Designing a nanobody against a Spirosoma YozE SAM-like domain-containing protein

Target sequence: MRFIAVYNQLQTATGVGFDSLIDALDFLFWGYEDDDLTPQGIYDALTDESIPYDHAGKPVTGSSLDSIRSIAKAYLKTSYRFSGLIPPGNVD

Starting nanobody, numbered sequentially along the chain: QLQLVESGGGLVQAGGSLRLSCTASGSIQNAGWFRQGPGKEREFVAYILGAGDNRYYADSVKGRFTISRDNAKNTLYLQMNSLKSEDTAVYYCAAKSKRDRRQLVWGKGTRVTVSS

A model of the two together, with the target as the first chain:
Amino acid sequence: MRFIAVYNQLQTATGVGFDSLIDALDFLFWGYEDDDLTPQGIYDALTDESIPYDHAGKPVTGSSLDSIRSIAKAYLKTSYRFSGLIPPGNVD
Amino acid sequence: QLQLVESGGGLVQAGGSLRLSCTASGSIQNAGWFRQGPGKEREFVAYILGAGDNRYYADSVKGRFTISRDNAKNTLYLQMNSLKSEDTAVYYCAAKSKRDRRQLVWGKGTRVTVSS
Repeated sequence: MRFIAVYNQLQTATGVGFDSLIDALDFLFWGYEDDDLTPQGIYDALTDESIPYDHAGKPVTGSSLDSIRSIAKAYLKTSYRFSGLIPPGNVD
Repeated sequence: QLQLVESGGGLVQAGGSLRLSCTASGSIQNAGWFRQGPGKEREFVAYILGAGDNRYYADSVKGRFTISRDNAKNTLYLQMNSLKSEDTAVYYCAAKSKRDRRQLVWGKGTRVTVSS
């Protein structure tokens, strides 16, 4: 999983992984459209870069790129520990 | 079923510009442009989310390409400026509708050739 969609749901910040950027973006879009989540952004585990989720050119939550990265890395550590798989690079 | 038709491809000199169009048979929500160069896998170029004007670009095209849409015409655009030989590819339009969120529907593609 290269792209981690990072969001708030039920007052909890979490992530979910995708193989493509488009699937991560669509997940955040539909989740926000359906009032199921509040998007923060996407972490790219290959490049160690984060993209804020914007609406009309502005971040939805105002979350920092560092916050998006930290939440995504926490998700990856939990996901790989549970599955026993080695994560992509850039996970602490 | 949603159908997509690309147009506007052609031969252009490096440094030139082209505008691609993608006409949809019905309403589109999330849509974008992808490309496949000779001997390469299909790669992401640009994506636009719903009516919110959220736009995303591959690093290789940022600052040169602009995705836009005209919802009244069910049409997606890609304005390509400062073209390079590396931009030579078949360009594909892809979209999701509000009704079918799970899979991109793809056009047939339009060829862009950038000569030196």

All structures and binding effects here are predicted by computation, and none is measured experimentally.

Problem: The binder's Asn30 hydrogen-bonds to target Asp26 and rests against target Phe29. What does N30W do?

Solution: It is far inferior to the starting design by the score. No reliable complex is predicted, perhaps because tryptophan is too bulky for this small polar site.

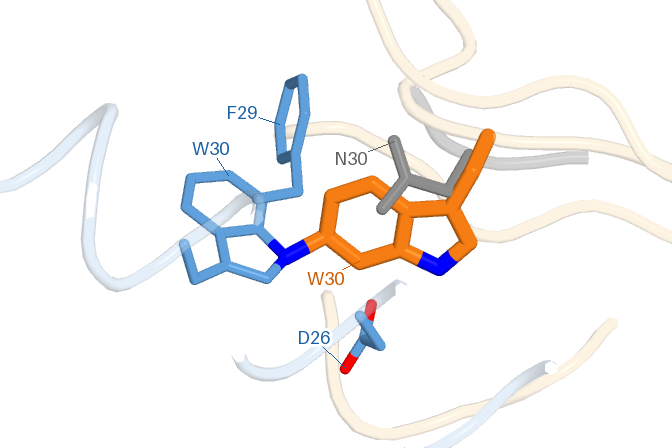
N30W is shown with the old side chain in gray, the new one in orange, and target Asp26, Phe29 and Trp30 in blue. In every panel, a dashed line is a polar contact in that particular model; the text counts only contacts that most of the models share.

Problem: On the target, Trp30 touches binder Gln29, Asp26 and Phe29 meet binder Asn30, and Leu25 and Ile51 meet binder Tyr56. How does Q29M+N30F+Y56F fare?

Solution: By the score it is far inferior to the incumbent, the best design so far, and its placement is uncertain. A ring at position 30 is again suspect, although no replacement is isolated.

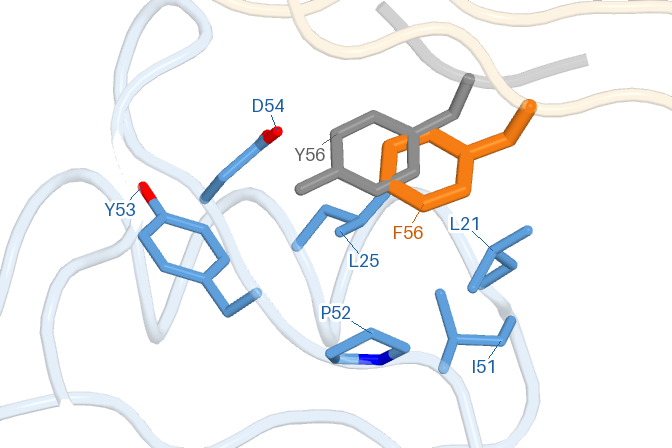
Y56F is shown with target Leu25, Ile51 and Asp54.

Problem: Binder Tyr47 lies against target Ile22 and Asp26, hydrogen-bonding to the latter. Binder Gln29 touches target Trp30, and binder Gly50 grazes target Phe29. What about Q29F+Y47N+G50V?

Solution: The result is greatly inferior, with no dependable binding geometry. Asparagine may be too short to do the tyrosine's work, but either other replacement could contribute.

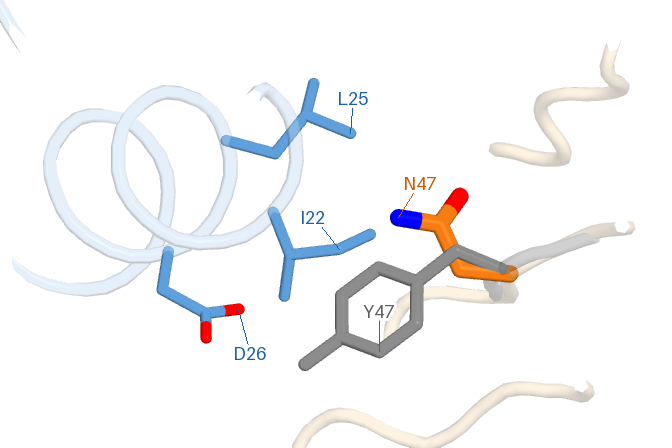
Y47N is overlaid on the earlier pose beside target Ile22, Leu25 and Asp26.

Problem: Binder Leu49 nestles among target Leu25, Phe29 and Tyr53. How does this hydrophobic patch receive L49W?

Solution: The score marks it far inferior. The binder cannot be placed confidently, suggesting that the patch lacks room for an indole ring.

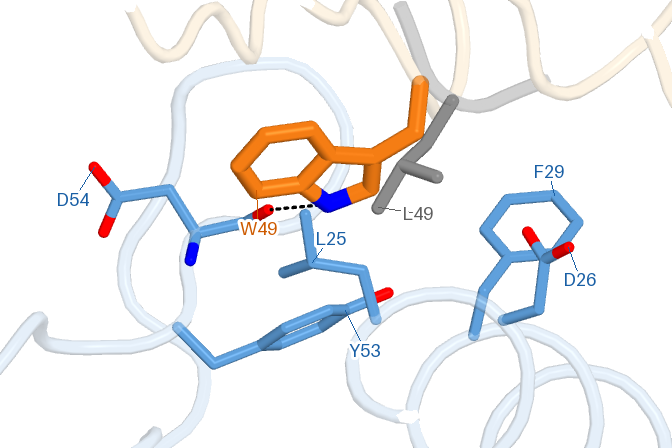
L49W appears among target Leu25, Phe29 and Tyr53.

Problem: What happens in that same patch with L49I, which keeps the side chain's size?

Solution: This design is inferior to the incumbent. Ile49 only brushes target Leu25, Asp26, Phe29 and Tyr53. Branching nearer the backbone probably fills the site less well.

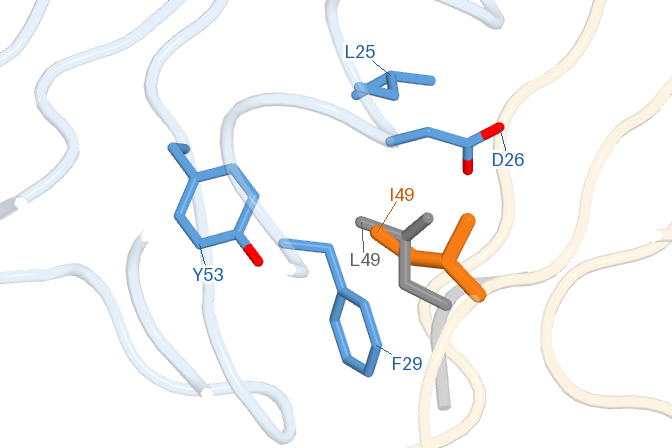
L49I appears with target Leu25, Asp26, Phe29 and Tyr53.

Problem: Binder Arg101 leans on target Trp30 and forms a salt bridge with target Asp34. What follows from R101P?

Solution: It is inferior by the score, and no trustworthy pose emerges. Proline removes the charge and constrains the backbone, either of which might matter.

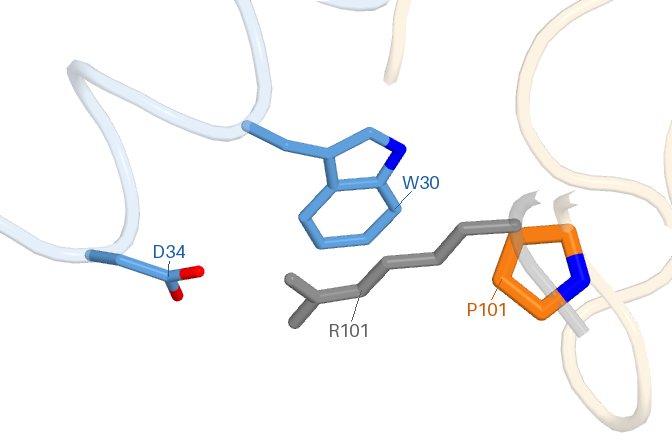
R101P is drawn with target Trp30 and Asp34.

Problem: Binder Gln29 contacts target Trp30. Does Q29V change anything?

Solution: The score is essentially level, so the incumbent stays. Val29 touches both target Phe29 and Trp30, suggesting that a small hydrophobic residue is an adequate substitute.

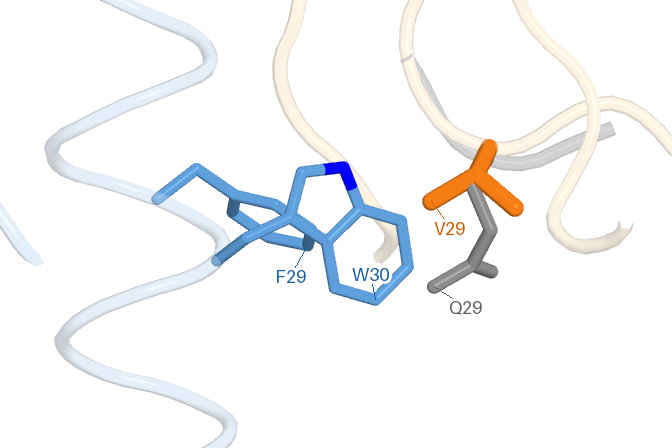
Q29V is drawn with target Phe29 and Trp30.

Problem: Binder Lys96 forms salt bridges with target Asp23 and Asp26 and lies against the latter. What does K96Y bring?

Solution: It is superior by the score and becomes the incumbent. Tyr96 gives up the salt bridges but hydrogen-bonds to target Asp26 and presses against both it and target Trp30. Binder Asn30 also reaches that tryptophan, binder Gln29 shifts from it to target Phe29, and binder Asp59 is no longer near the like-charged target Glu49. A ring bearing a hydroxyl plausibly suits this partly aromatic, partly acidic surface.

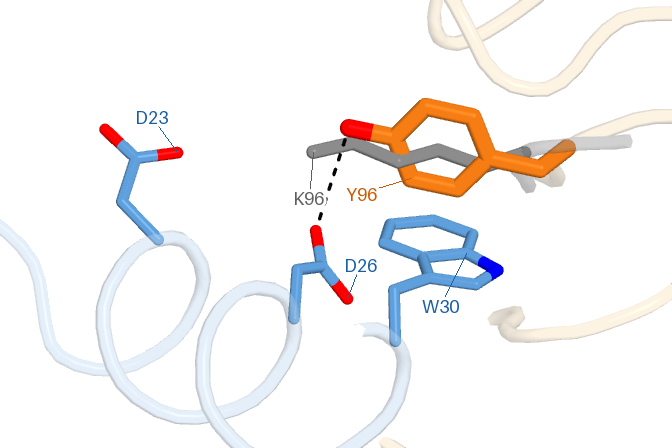
K96Y is shown with target Asp23, Asp26 and Trp30.

Problem: With Tyr96 in place, binder Gly52 grazes target Ala56, binder Tyr56 touches target Leu25, and binder Arg101 engages target Trp30 and Asp34. Where does G52E+Y56F+R101D land?

Solution: It is far inferior, and the predicted complex is unreliable. Repulsion between the new Asp101 and target Asp34 is one possibility, untested on its own.

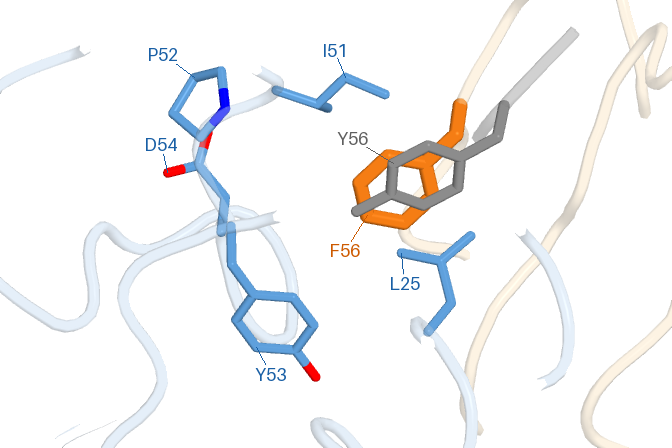
Y56F appears with target Leu25, Ile51 and Tyr53.

Problem: Binder Gly52 has only that glancing contact with target Ala56. What does G52E do alone?

Solution: By the score, it is inferior. Glu52 settles against target Ala56, but binder Asn30 and Tyr96 lose target Trp30 while binder Gln29 regains it. Those distant losses may outweigh the gains.

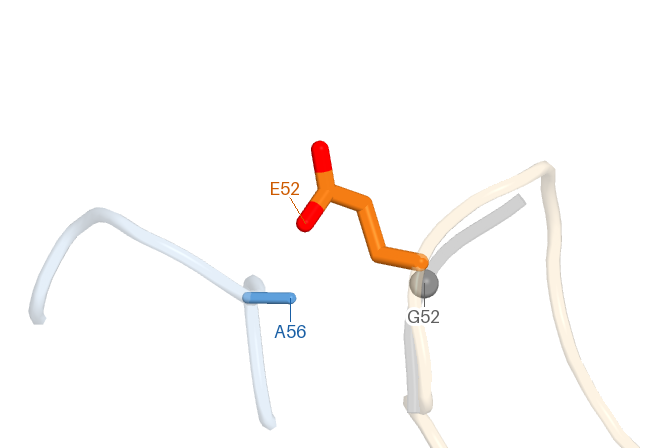
G52E is shown beside target Ala56.

Problem: Binder Gln29 touches target Phe29, binder Tyr96 spans target Asp26 and Trp30, and binder Arg101 meets target Trp30 and Asp34. How does Q29V+Y96K+R101P compare?

Solution: The combination is inferior to the incumbent. Lys96 recovers both salt bridges, and Val29 and Pro101 touch target Trp30. Losing the tyrosine ring and the bridge to target Asp34 probably costs more, in line with the single replacements.

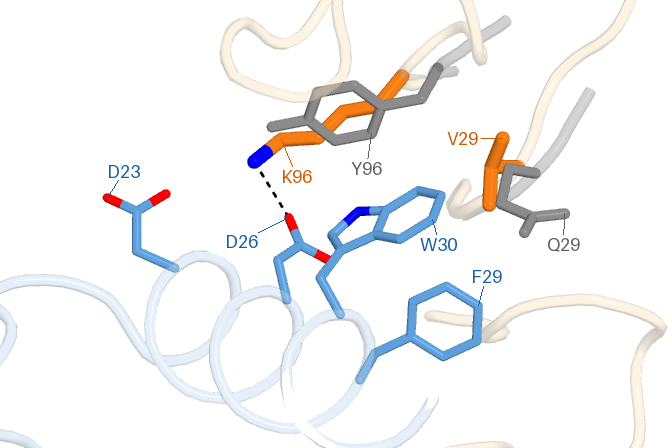
Y96K and Q29V appear with target Asp23, Asp26, Phe29 and Trp30.

Problem: Given binder Arg101's contacts with target Trp30 and Asp34, what should we expect of R101V?

Solution: The designs are about even by the score, and Arg101 stays. Val101 makes no persistent contact, but binder Arg102 takes over both interactions, which likely compensates.

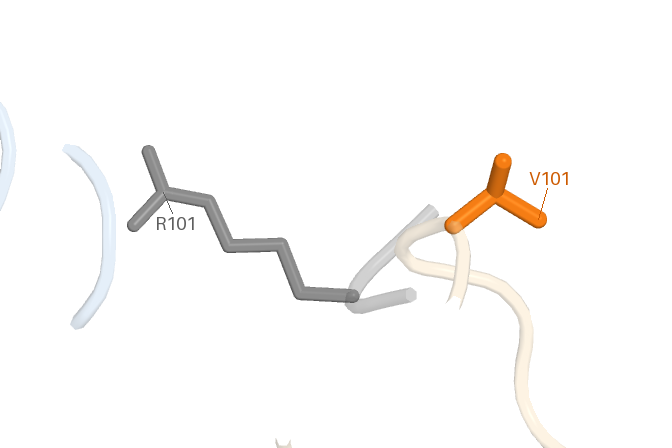
R101V is shown with the old binder overlaid on the new pose and no target residue near enough to draw.

Problem: Binder Tyr96 hydrogen-bonds to target Asp26 and lies against it and target Trp30. What is the effect of Y96Q?

Solution: The design is far inferior by the score. Gln96 hydrogen-bonds to both target residues but packs against neither. Hydrogen bonds alone seem a poor substitute for tyrosine's ring or lysine's charge.

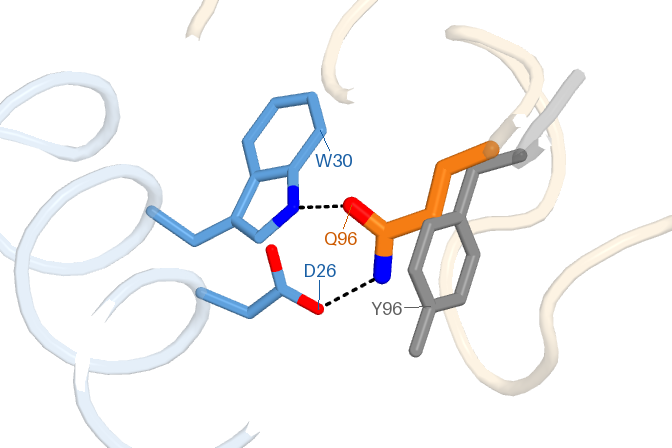
Y96Q is drawn with target Asp26 and Trp30.

Problem: Binder Asn54 hydrogen-bonds to the target backbone at Asp54, Ala56 and Gly57 and touches target Asp54 and His55. Binder Tyr96 and Arg101 together cover target Asp26, Trp30 and Asp34. What comes of N54S+Y96K+R101P?

Solution: An inferior design results. Ser54 holds only target Asp54, Lys96 bridges only to target Asp26, and Pro101 keeps only target Trp30. The cost may be spread across all three.

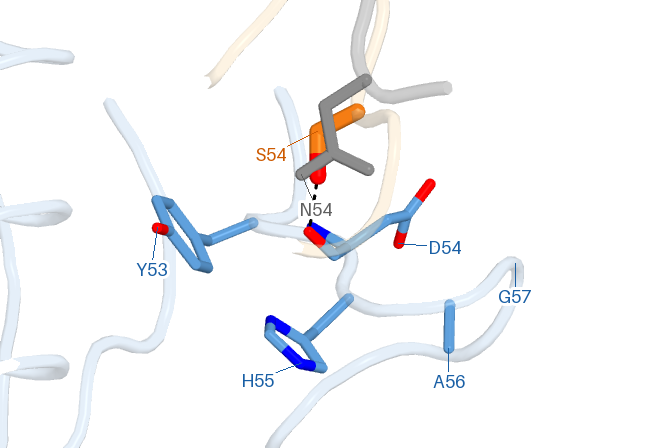
N54S appears beside target Tyr53 through Gly57.

Problem: Binder Arg101 adjoins target Trp30 and pairs with target Asp34. How does the aromatic replacement R101W do?

Solution: The score rates it inferior. Trp101 merely skims target Trp30, which binder Asn30 also loses. Unlike with valine, no neighbor takes over the salt bridge, a likely reason for the difference.

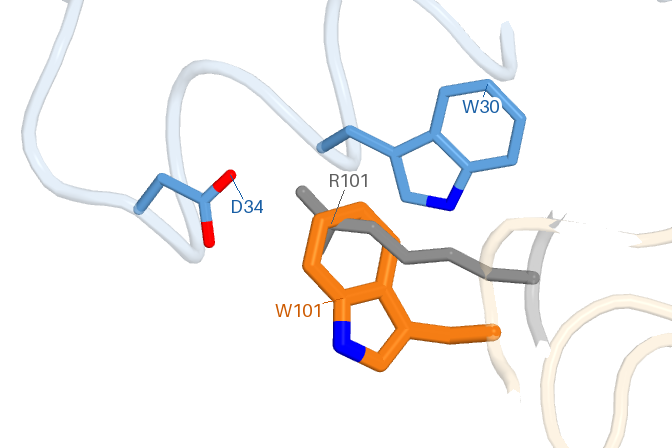
R101W is shown with target Trp30 and Asp34.

Problem: Binder Asp53 brushes target Ala56 and Gly57, binder Tyr56 touches target Leu25, and binder Tyr96 meets target Asp26 and Trp30. What about D53N+Y56F+Y96R?

Solution: It proves inferior to the incumbent. Asn53 rests on target Ala56, Phe56 contacts target Leu25 and Ile51, and Arg96 forms salt bridges with target Asp23 and Asp26. However, binder positions 30 and 96 lose target Trp30, and binder Leu49 loses target Leu25. The added bridges apparently cannot repay that packing, though no single replacement can be blamed.

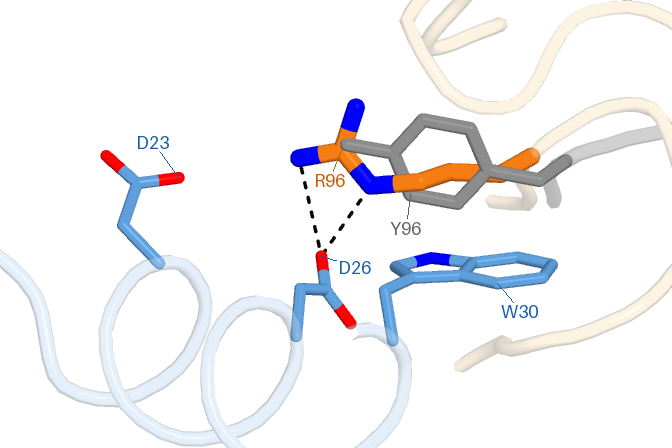
Y96R is drawn with target Asp23, Asp26 and Trp30.

Problem: Binder Ala51 has no lasting contact, binder Gly52 grazes target Ala56, and binder Asn54 bonds to the target backbone at Asp54, Ala56 and Gly57. What does A51G+G52E+N54G do?

Solution: It is far superior by the score and replaces the incumbent. Glu52 and Gly54 form backbone-to-backbone hydrogen bonds with target Ala56 and Asp54, respectively. Binder Asp53 now lies against target Phe29 and Tyr53 and hydrogen-bonds to the latter, although binder Asn30 loses target Trp30. Since G52E alone is inferior, the glycines may let the loop take a closer-fitting shape, but their separate contributions are unknown.

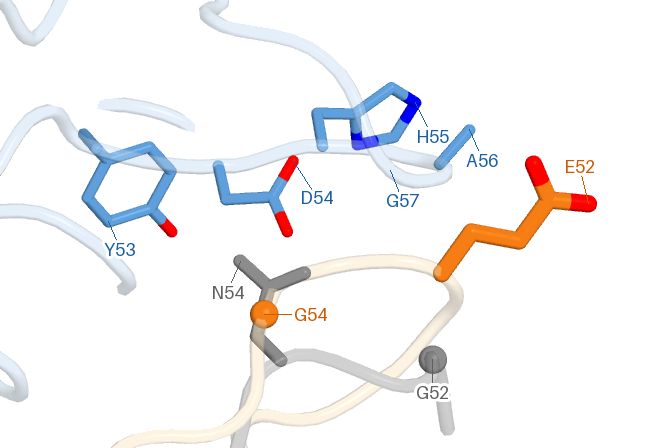
N54G and G52E appear beside target Tyr53 through Gly57.

The best design overall carries A51G+G52E+N54G+K96Y. It is far superior to the start by the score, and its interface is confidently predicted.

Final sequence: QLQLVESGGGLVQAGGSLRLSCTASGSIQNAGWFRQGPGKEREFVAYILGGEDGRYYADSVKGRFTISRDNAKNTLYLQMNSLKSEDTAVYYCAAYSKRDRRQLVWGKGTRVTVSS

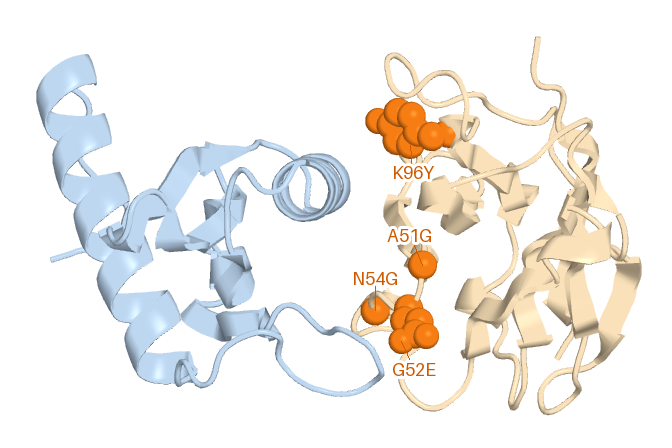
The whole final complex shows the target in pale blue, the binder in pale orange, and side chains differing from the start as orange spheres.

What, then, does this target want? The predictions favor a snug hydrophobic core, with binder Phe34, Phe44 and Tyr47 around target Ile22, binder Leu49 among target Leu25, Phe29 and Tyr53, and binder Tyr56 against target Leu25 and Ile51. Target Asp26 takes hydrogen bonds from binder Asn30, Tyr47 and Tyr96, the last also laying its ring against target Trp30. A binder arginine, at 101 or 102, is favored beside target Trp30 and Asp34. Along the target loop from Tyr53 to Ala56, the preference is for backbone pairing, obtained with binder Gly51, Glu52 and Gly54 together.

In the binder, position 29 accepts glutamine or valine. The predictions disfavor tryptophan at 30 or 49, isoleucine at 49, glutamine at 96, proline or tryptophan at 101, and Glu52 without the accompanying glycines.